Scientist: The target is a hemerythrin-like domain-containing protein from Epulopiscium sp. Nele67-Bin005: MLKWKKKYEVGIPIIDEQHKQLFKIIDRAYKLLRRHSTDKYDETLEILDELVAYSKMHFETEERIMKENNYPNFKEHKASHDKFLMEVEEIITKAIHDVDDNMLRKILNILVEWLIGHIYGNDKDMGITIRNMNKNL

The starting design is a 70-residue minibinder: SAMERAIREALRSPNARPLLVELSSVAFDRLDRLRVSGGDEDAIEETRDDIDLAWDLYFAAWRRERAARQ

Structure prediction before any mutation:
């Protein structure tokens, strides 16, 4: 079971709170992925849609904070957000009527793994950099 | 709370899902302000409950919209 851990904190309180909430969604996704059932298609779609909608709101918050702080890697960080959302929307649009439950669950797992990697990598780097910039001001 | 009432009211809108996302964002901003100002822990917990409610109702709106397409 995946739970929020203090080592995932990036040091920006609103982002850390949003990450904590995002991990609740991720935990529900992992619980679903471990269950063996043919009747989970709609539940998988619900979690997938929530994960995407939440991620979009979360990325908008990060981008606002990065702009407000003149974060030097803003363009690259935003590009990773834009690529993720574009690819996910494209996959969902193309696959939603031609995808069985096993493929939809694979898609959900890929998205979850990407989000965890983004939080621990790009968001962590953002938090460290912005904190250091604020110490010099 | 006024935030809870706004969240429940949003479910009645034809644009419920984007409104609930926006209200969640507003609730996160409120949570951030409460921490900075040293707001009491009851207000912080109530705001977290509001965030949870917004996403619970997002699911309800999602299911309603999917059912209407069938």
């Amino acid at each position: 079971m995946l739970k929020w851990k203090k080592k995932y904190e990036v040091g920006i309180p609103i982002i850390d709170e949003q990450h904590k909430q995002l991990f609740k969604i991720i935990d529900r996704a992992y619980k679903l992925l471990r269950r063996h059932s043919t009747d989970k298609y709609d539940e998988t779609l619900e979690i997938l849609d929530e994960l995407v909608a939440y991620s979009k709101m979360h990325f908008e918050t990060e981008e606002r904070i990065m702009k407000e702080n003149n974060y030097p890697n803003f363009k690259e960080h935003k590009a990773s957000h834009d690529k993720f959302l574009m690819e996910v929307e494209e996959i969902i649009t193309k696959a939603i009527h031609d995808v069985d439950d096993n493929m939809l669950r694979k898609i959900l797992n890929i998205l979850v793994e990407w989000l965890i990697g983004h939080i621990y990598g790009n968001d962590k780097d953002m938090g460290i950099t912005i904190r250091n910039m604020n110490k010099n001001l | 709370s006024a935030m809870e009432r706004a969240i429940r009211e949003a479910l009645r809108s034809p644009n419920a899902r984007p409104l609930l996302v926006e209200l969640s964002s507003v609730a996160f901003d409120r949570l951030d302000r409460l921490r900075v100002s040293g707001g009491d822990e009851d207000a912080i917990e109530e705001t977290r409950d509001d965030i949870d409610l917004a996403w619970d109702l997002y699911f309800a709106a999602w299911r309603r919209e999917r059912a209407a397409r069938q």

Where do they meet?

Colleague: On a helical face of the target. Binder helix 2 covers target I14, E17 and M57, while helix 3 follows an acidic stretch through target D42, E46, D49 and E50. Every structure and outcome here is a computed prediction, not a lab measurement. Each variant is compared with the reference, the best design so far.

Scientist: What does Y58F do to the binder?

Colleague: It is predicted to weaken binding greatly. On helix 3, Y58 rests against target E50 and A53 and hydrogen-bonds to D49. Phenylalanine lacks only the hydroxyl, yet the binder can no longer be placed reliably, suggesting that this bond matters.

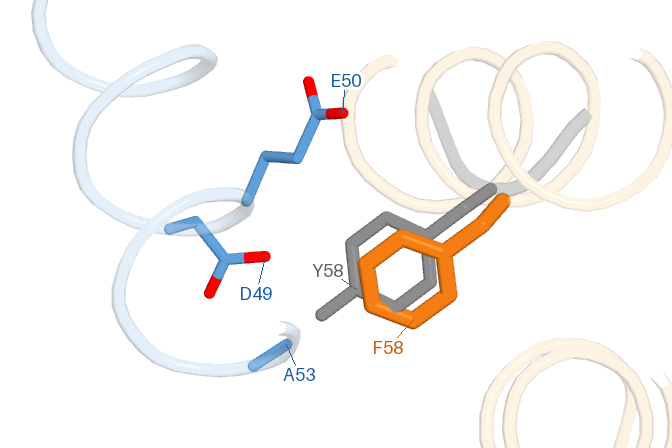
Y58F laid onto the earlier pose, with the old side chain gray, the new one orange, and target D49, E50 and A53 blue. Only one of the repeated predictions is pictured each time, with dashes for its possible hydrogen bonds; the text follows the consensus of the predictions, so the two can differ.

Scientist: And R66I, further along that helix?

Colleague: Predicted binding is sharply reduced. R66 forms a salt bridge with target D42, which a short, uncharged isoleucine cannot make. That loss may be why no convincing complex emerges.

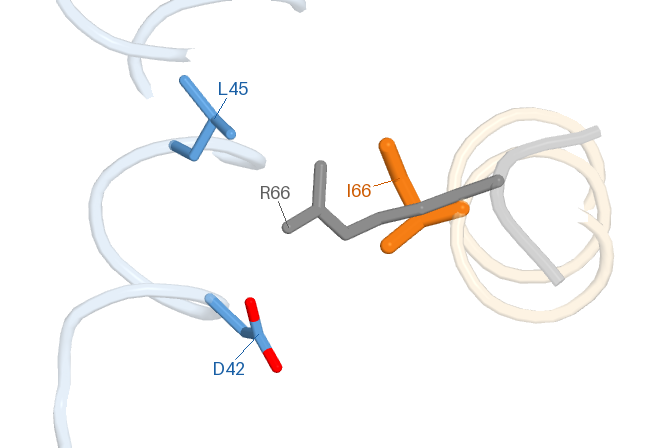
R66I beside target D42 and L45.

Scientist: What about S25A on helix 2?

Colleague: Predicted binding is essentially unchanged. Both small side chains touch target M57, so the hydroxyl seems dispensable. Binder I51 loses contact with target Q21 at no evident cost. The reference keeps serine.

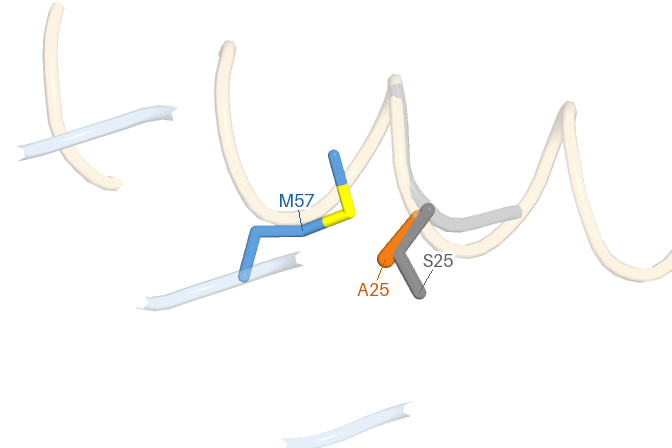
S25A beside target M57.

Scientist: How does W55F fare?

Colleague: It underperforms in silico. W55, on helix 3, lies against target E50, A53 and Y54. The variant's placement is uncertain, perhaps because a smaller ring covers too little of that surface.

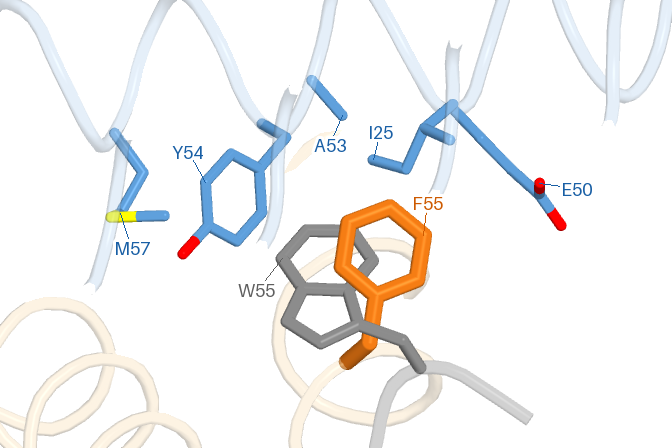
W55F with target I25, E50, A53, Y54 and M57.

Scientist: And F28L?

Colleague: Predicted binding falls steeply. From helix 2, binder F28 nestles among target I14, E17, Q18, Q21, Y54 and M57. Leucine gives no dependable pose. It is hydrophobic too, but probably cannot fill that space as a broad, flat ring does.

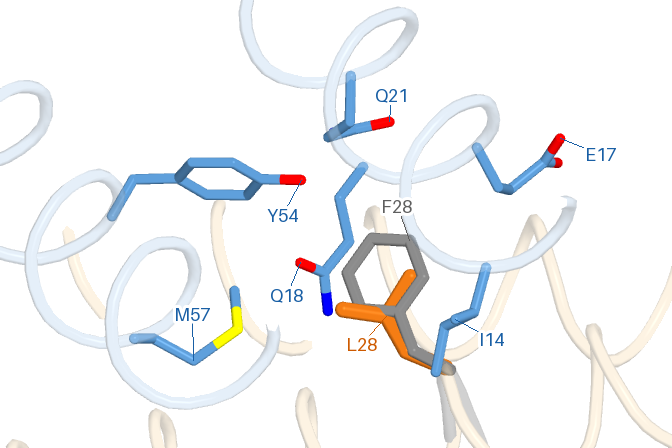
F28L laid onto the earlier pose, among target I14, E17, Q18, Q21, Y54 and M57.

Scientist: What happens with R35Y?

Colleague: It is predicted to weaken binding. R35, on helix 2, makes a salt bridge with target E17. Tyrosine removes the charge and adds a rigid ring, leaving the docking unresolved. This variant alone cannot separate those effects.

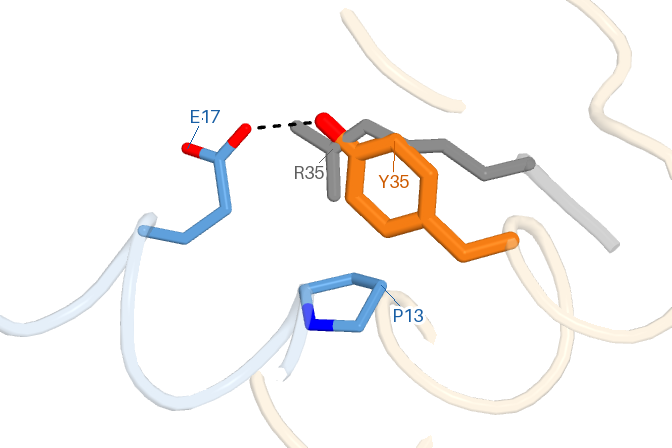
R35Y near target P13 and E17.

Scientist: And S24R?

Colleague: It underperforms badly in silico. Binder S24, on helix 2, only grazes target M57. With arginine there is no trustworthy pose to inspect, but a long, charged side chain may crowd this largely nonpolar patch.

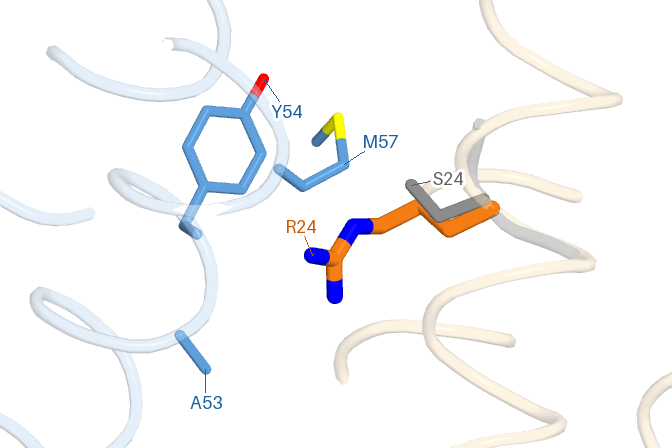
S24R laid onto the earlier pose, near target A53, Y54 and M57.

Scientist: What does R35I do?

Colleague: It is predicted to strengthen binding and becomes the reference. Isoleucine trades the salt bridge for packing against target P13 and E17, and binder D32 gains a hydrogen bond to the backbone of target I14. The charge therefore looks dispensable, and tyrosine's problem is more likely its shape or bulk.

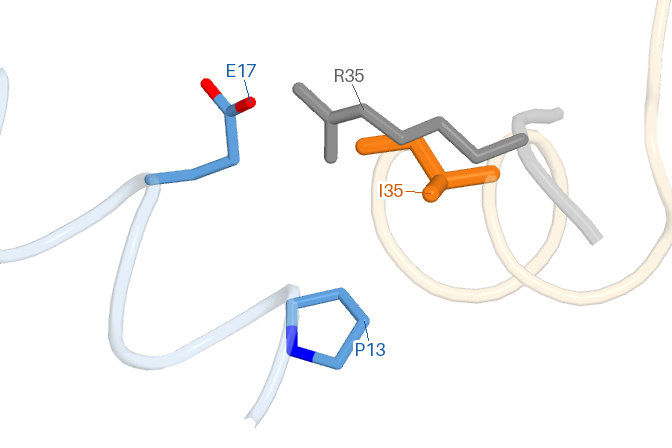
R35I near target P13 and E17.

Scientist: How does F28L behave in this background?

Colleague: Predicted binding is again greatly reduced, with no reliable placement. The ring occupies the same pocket between target I14, Y54 and M57 in this reference, and I35 apparently cannot compensate for its removal.

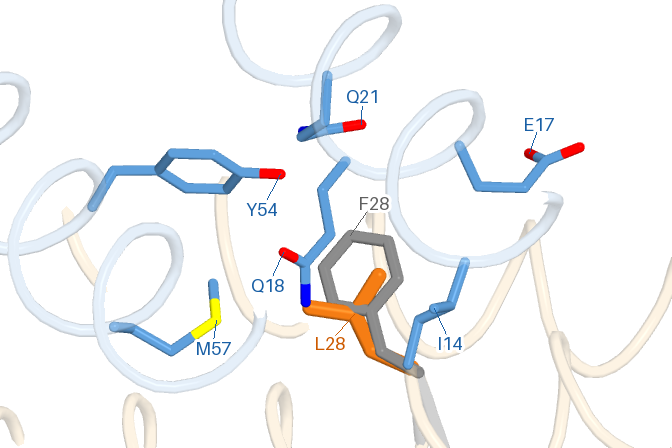
F28L laid onto the earlier pose, with target I14, E17, Q18, Q21, Y54 and M57.

Scientist: And Y58K?

Colleague: Predicted binding is reduced, and the binder adopts a different pose. In place of tyrosine's contacts with target D49, E50 and A53, lysine forms a salt bridge with target E113 and a hydrogen bond to its backbone. Attractive new contacts need not mean a better interface overall.

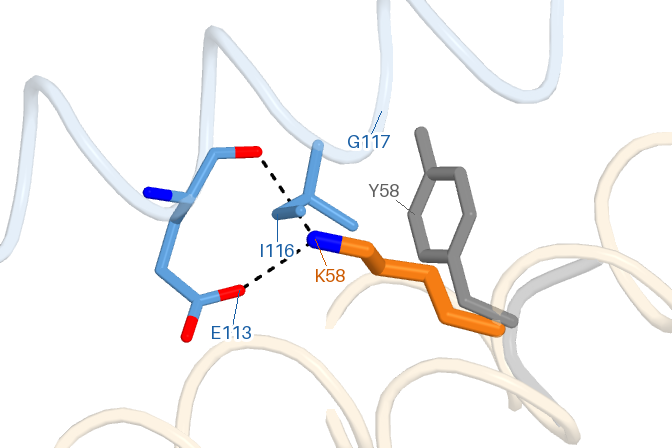
Y58K with the old binder laid onto the new pose, near target E113, I116 and G117.

Scientist: What about D32E on helix 2?

Colleague: It is predicted to weaken binding severely. D32 sits against target I14 and hydrogen-bonds to its backbone. Glutamate keeps the charge but yields no clear pose, so its extra methylene may spoil that close fit.

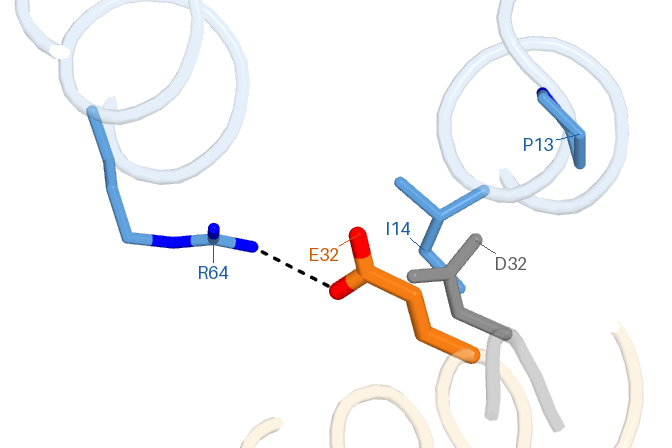
D32E with target P13, I14 and R64.

Scientist: And D32L?

Colleague: This also underperforms by a wide margin in silico, without a settled pose. Leucine is nearer aspartate's length, but its side chain cannot hydrogen-bond to target I14. Together, these substitutions suggest that both reach and polarity matter.

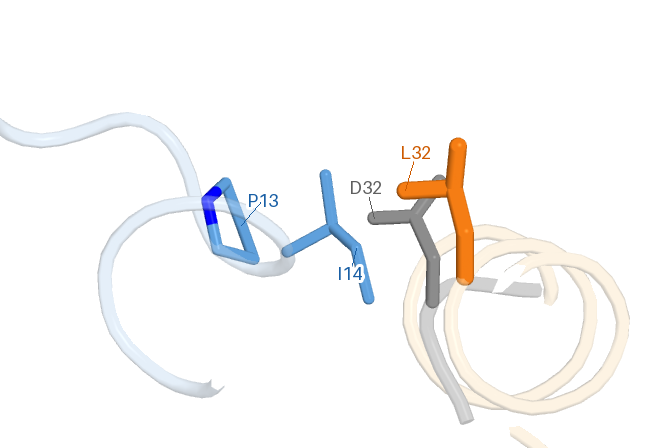
D32L beside target P13 and I14.

Scientist: What does Y58F do with I35 present?

Colleague: Predicted binding again drops sharply, and the complex is poorly defined. The same result in both backgrounds supports a role for the hydroxyl's bond to target D49.

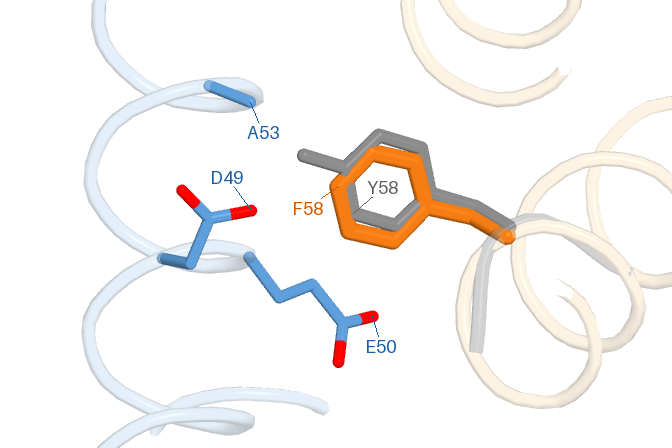
Y58F with target D49, E50 and A53.

Scientist: And W62F on helix 3?

Colleague: It outperforms the reference in silico and is carried forward with I35. Phenylalanine keeps tryptophan's contacts with target L45, E46 and D49, while binder R66 gains contact with target L45. The smaller ring may leave that neighbor room to settle.

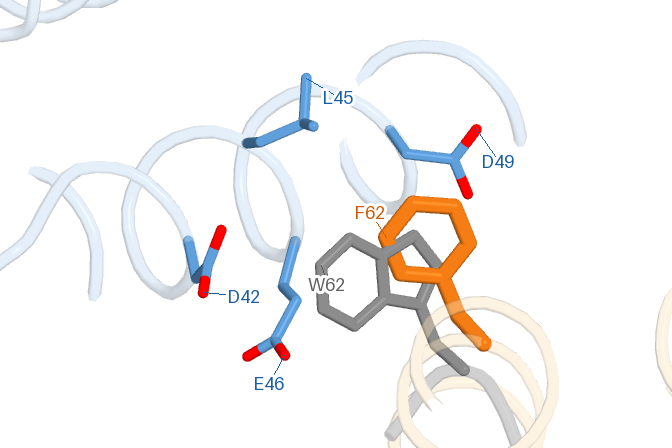
W62F with target D42, L45, E46 and D49.

Scientist: How does F59R fare?

Colleague: Predicted binding is greatly improved, and R59 joins the reference. By this stage F59, on helix 3, touches only target E46. Arginine instead lies along target R28 and E50 and forms a salt bridge with E50. That pairing plausibly outweighs repulsion from target R28. Binder S25 also regains contact with target M57.

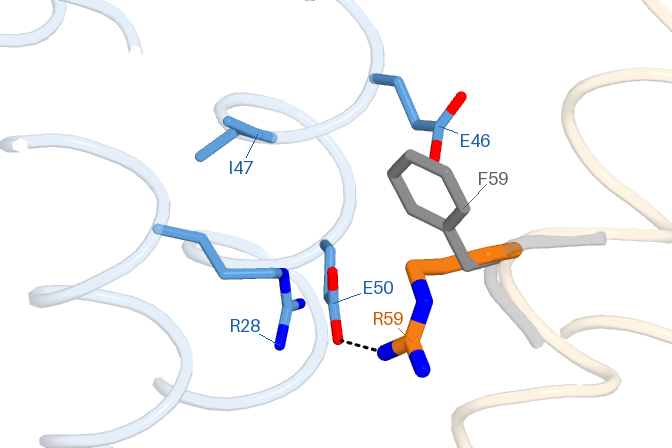
F59R with target R28, E46, I47 and E50.

Scientist: What about I35L?

Colleague: Predicted binding is about the same, so I35 stays. In this reference isoleucine touches target E17, while leucine reaches P13 as well. Either branched aliphatic side chain seems to suit the spot.

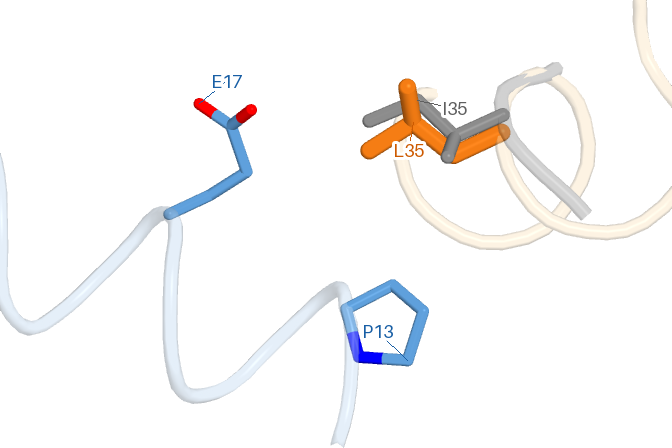
I35L near target P13 and E17.

Scientist: And R63K on helix 3?

Colleague: It performs comparably in silico, and R63 is retained. Lysine still lies against target E46 but loses arginine's salt bridge to it, suggesting that this particular bridge adds little.

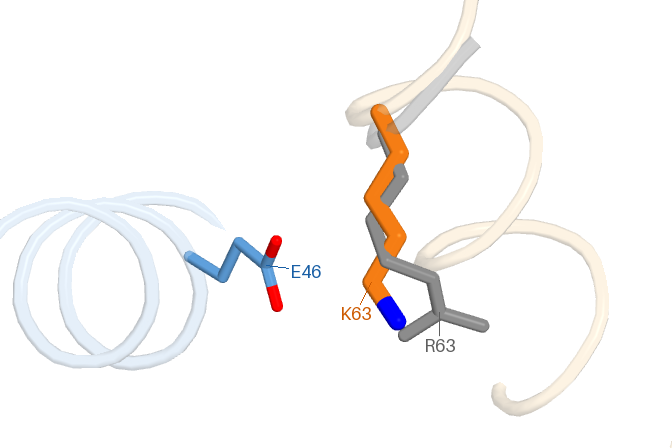
R63K beside target E46.

Scientist: Which design is best overall?

Colleague: R35I/F59R/W62F, which has a confidently modelled interface and far outperforms the start in silico: SAMERAIREALRSPNARPLLVELSSVAFDRLDRLIVSGGDEDAIEETRDDIDLAWDLYRAAFRRERAARQ

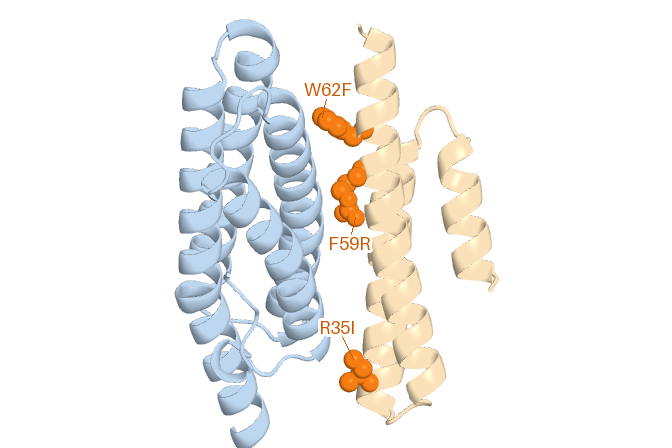
The final complex, with the target pale blue, the binder pale orange and the R35I/F59R/W62F side chains as orange spheres.

Scientist: So what does this target want from a binder?

Colleague: The predictions favor aromatic anchors bordered by well-placed polar groups. Binder F28 fills the pocket around target I14, Y54 and M57, W55 covers target A53 and Y54, and Y58 offers its hydroxyl to target D49. On helix 2, they favor a short aspartate at 32 against target I14, and isoleucine or leucine at 35 near target P13 and E17. On helix 3, they favor phenylalanine at 62 over target L45, with arginines at 59 and 66 pairing with target E50 and D42.

Alanine at binder position 25 and lysine at 63 appear tolerated. The predictions argue against shrinking the rings at 28 or 55, replacing the tyrosine at 58, lengthening 32 or making it nonpolar, putting arginine at 24 or tyrosine at 35, and trading the charge at 66 for a hydrophobic side chain.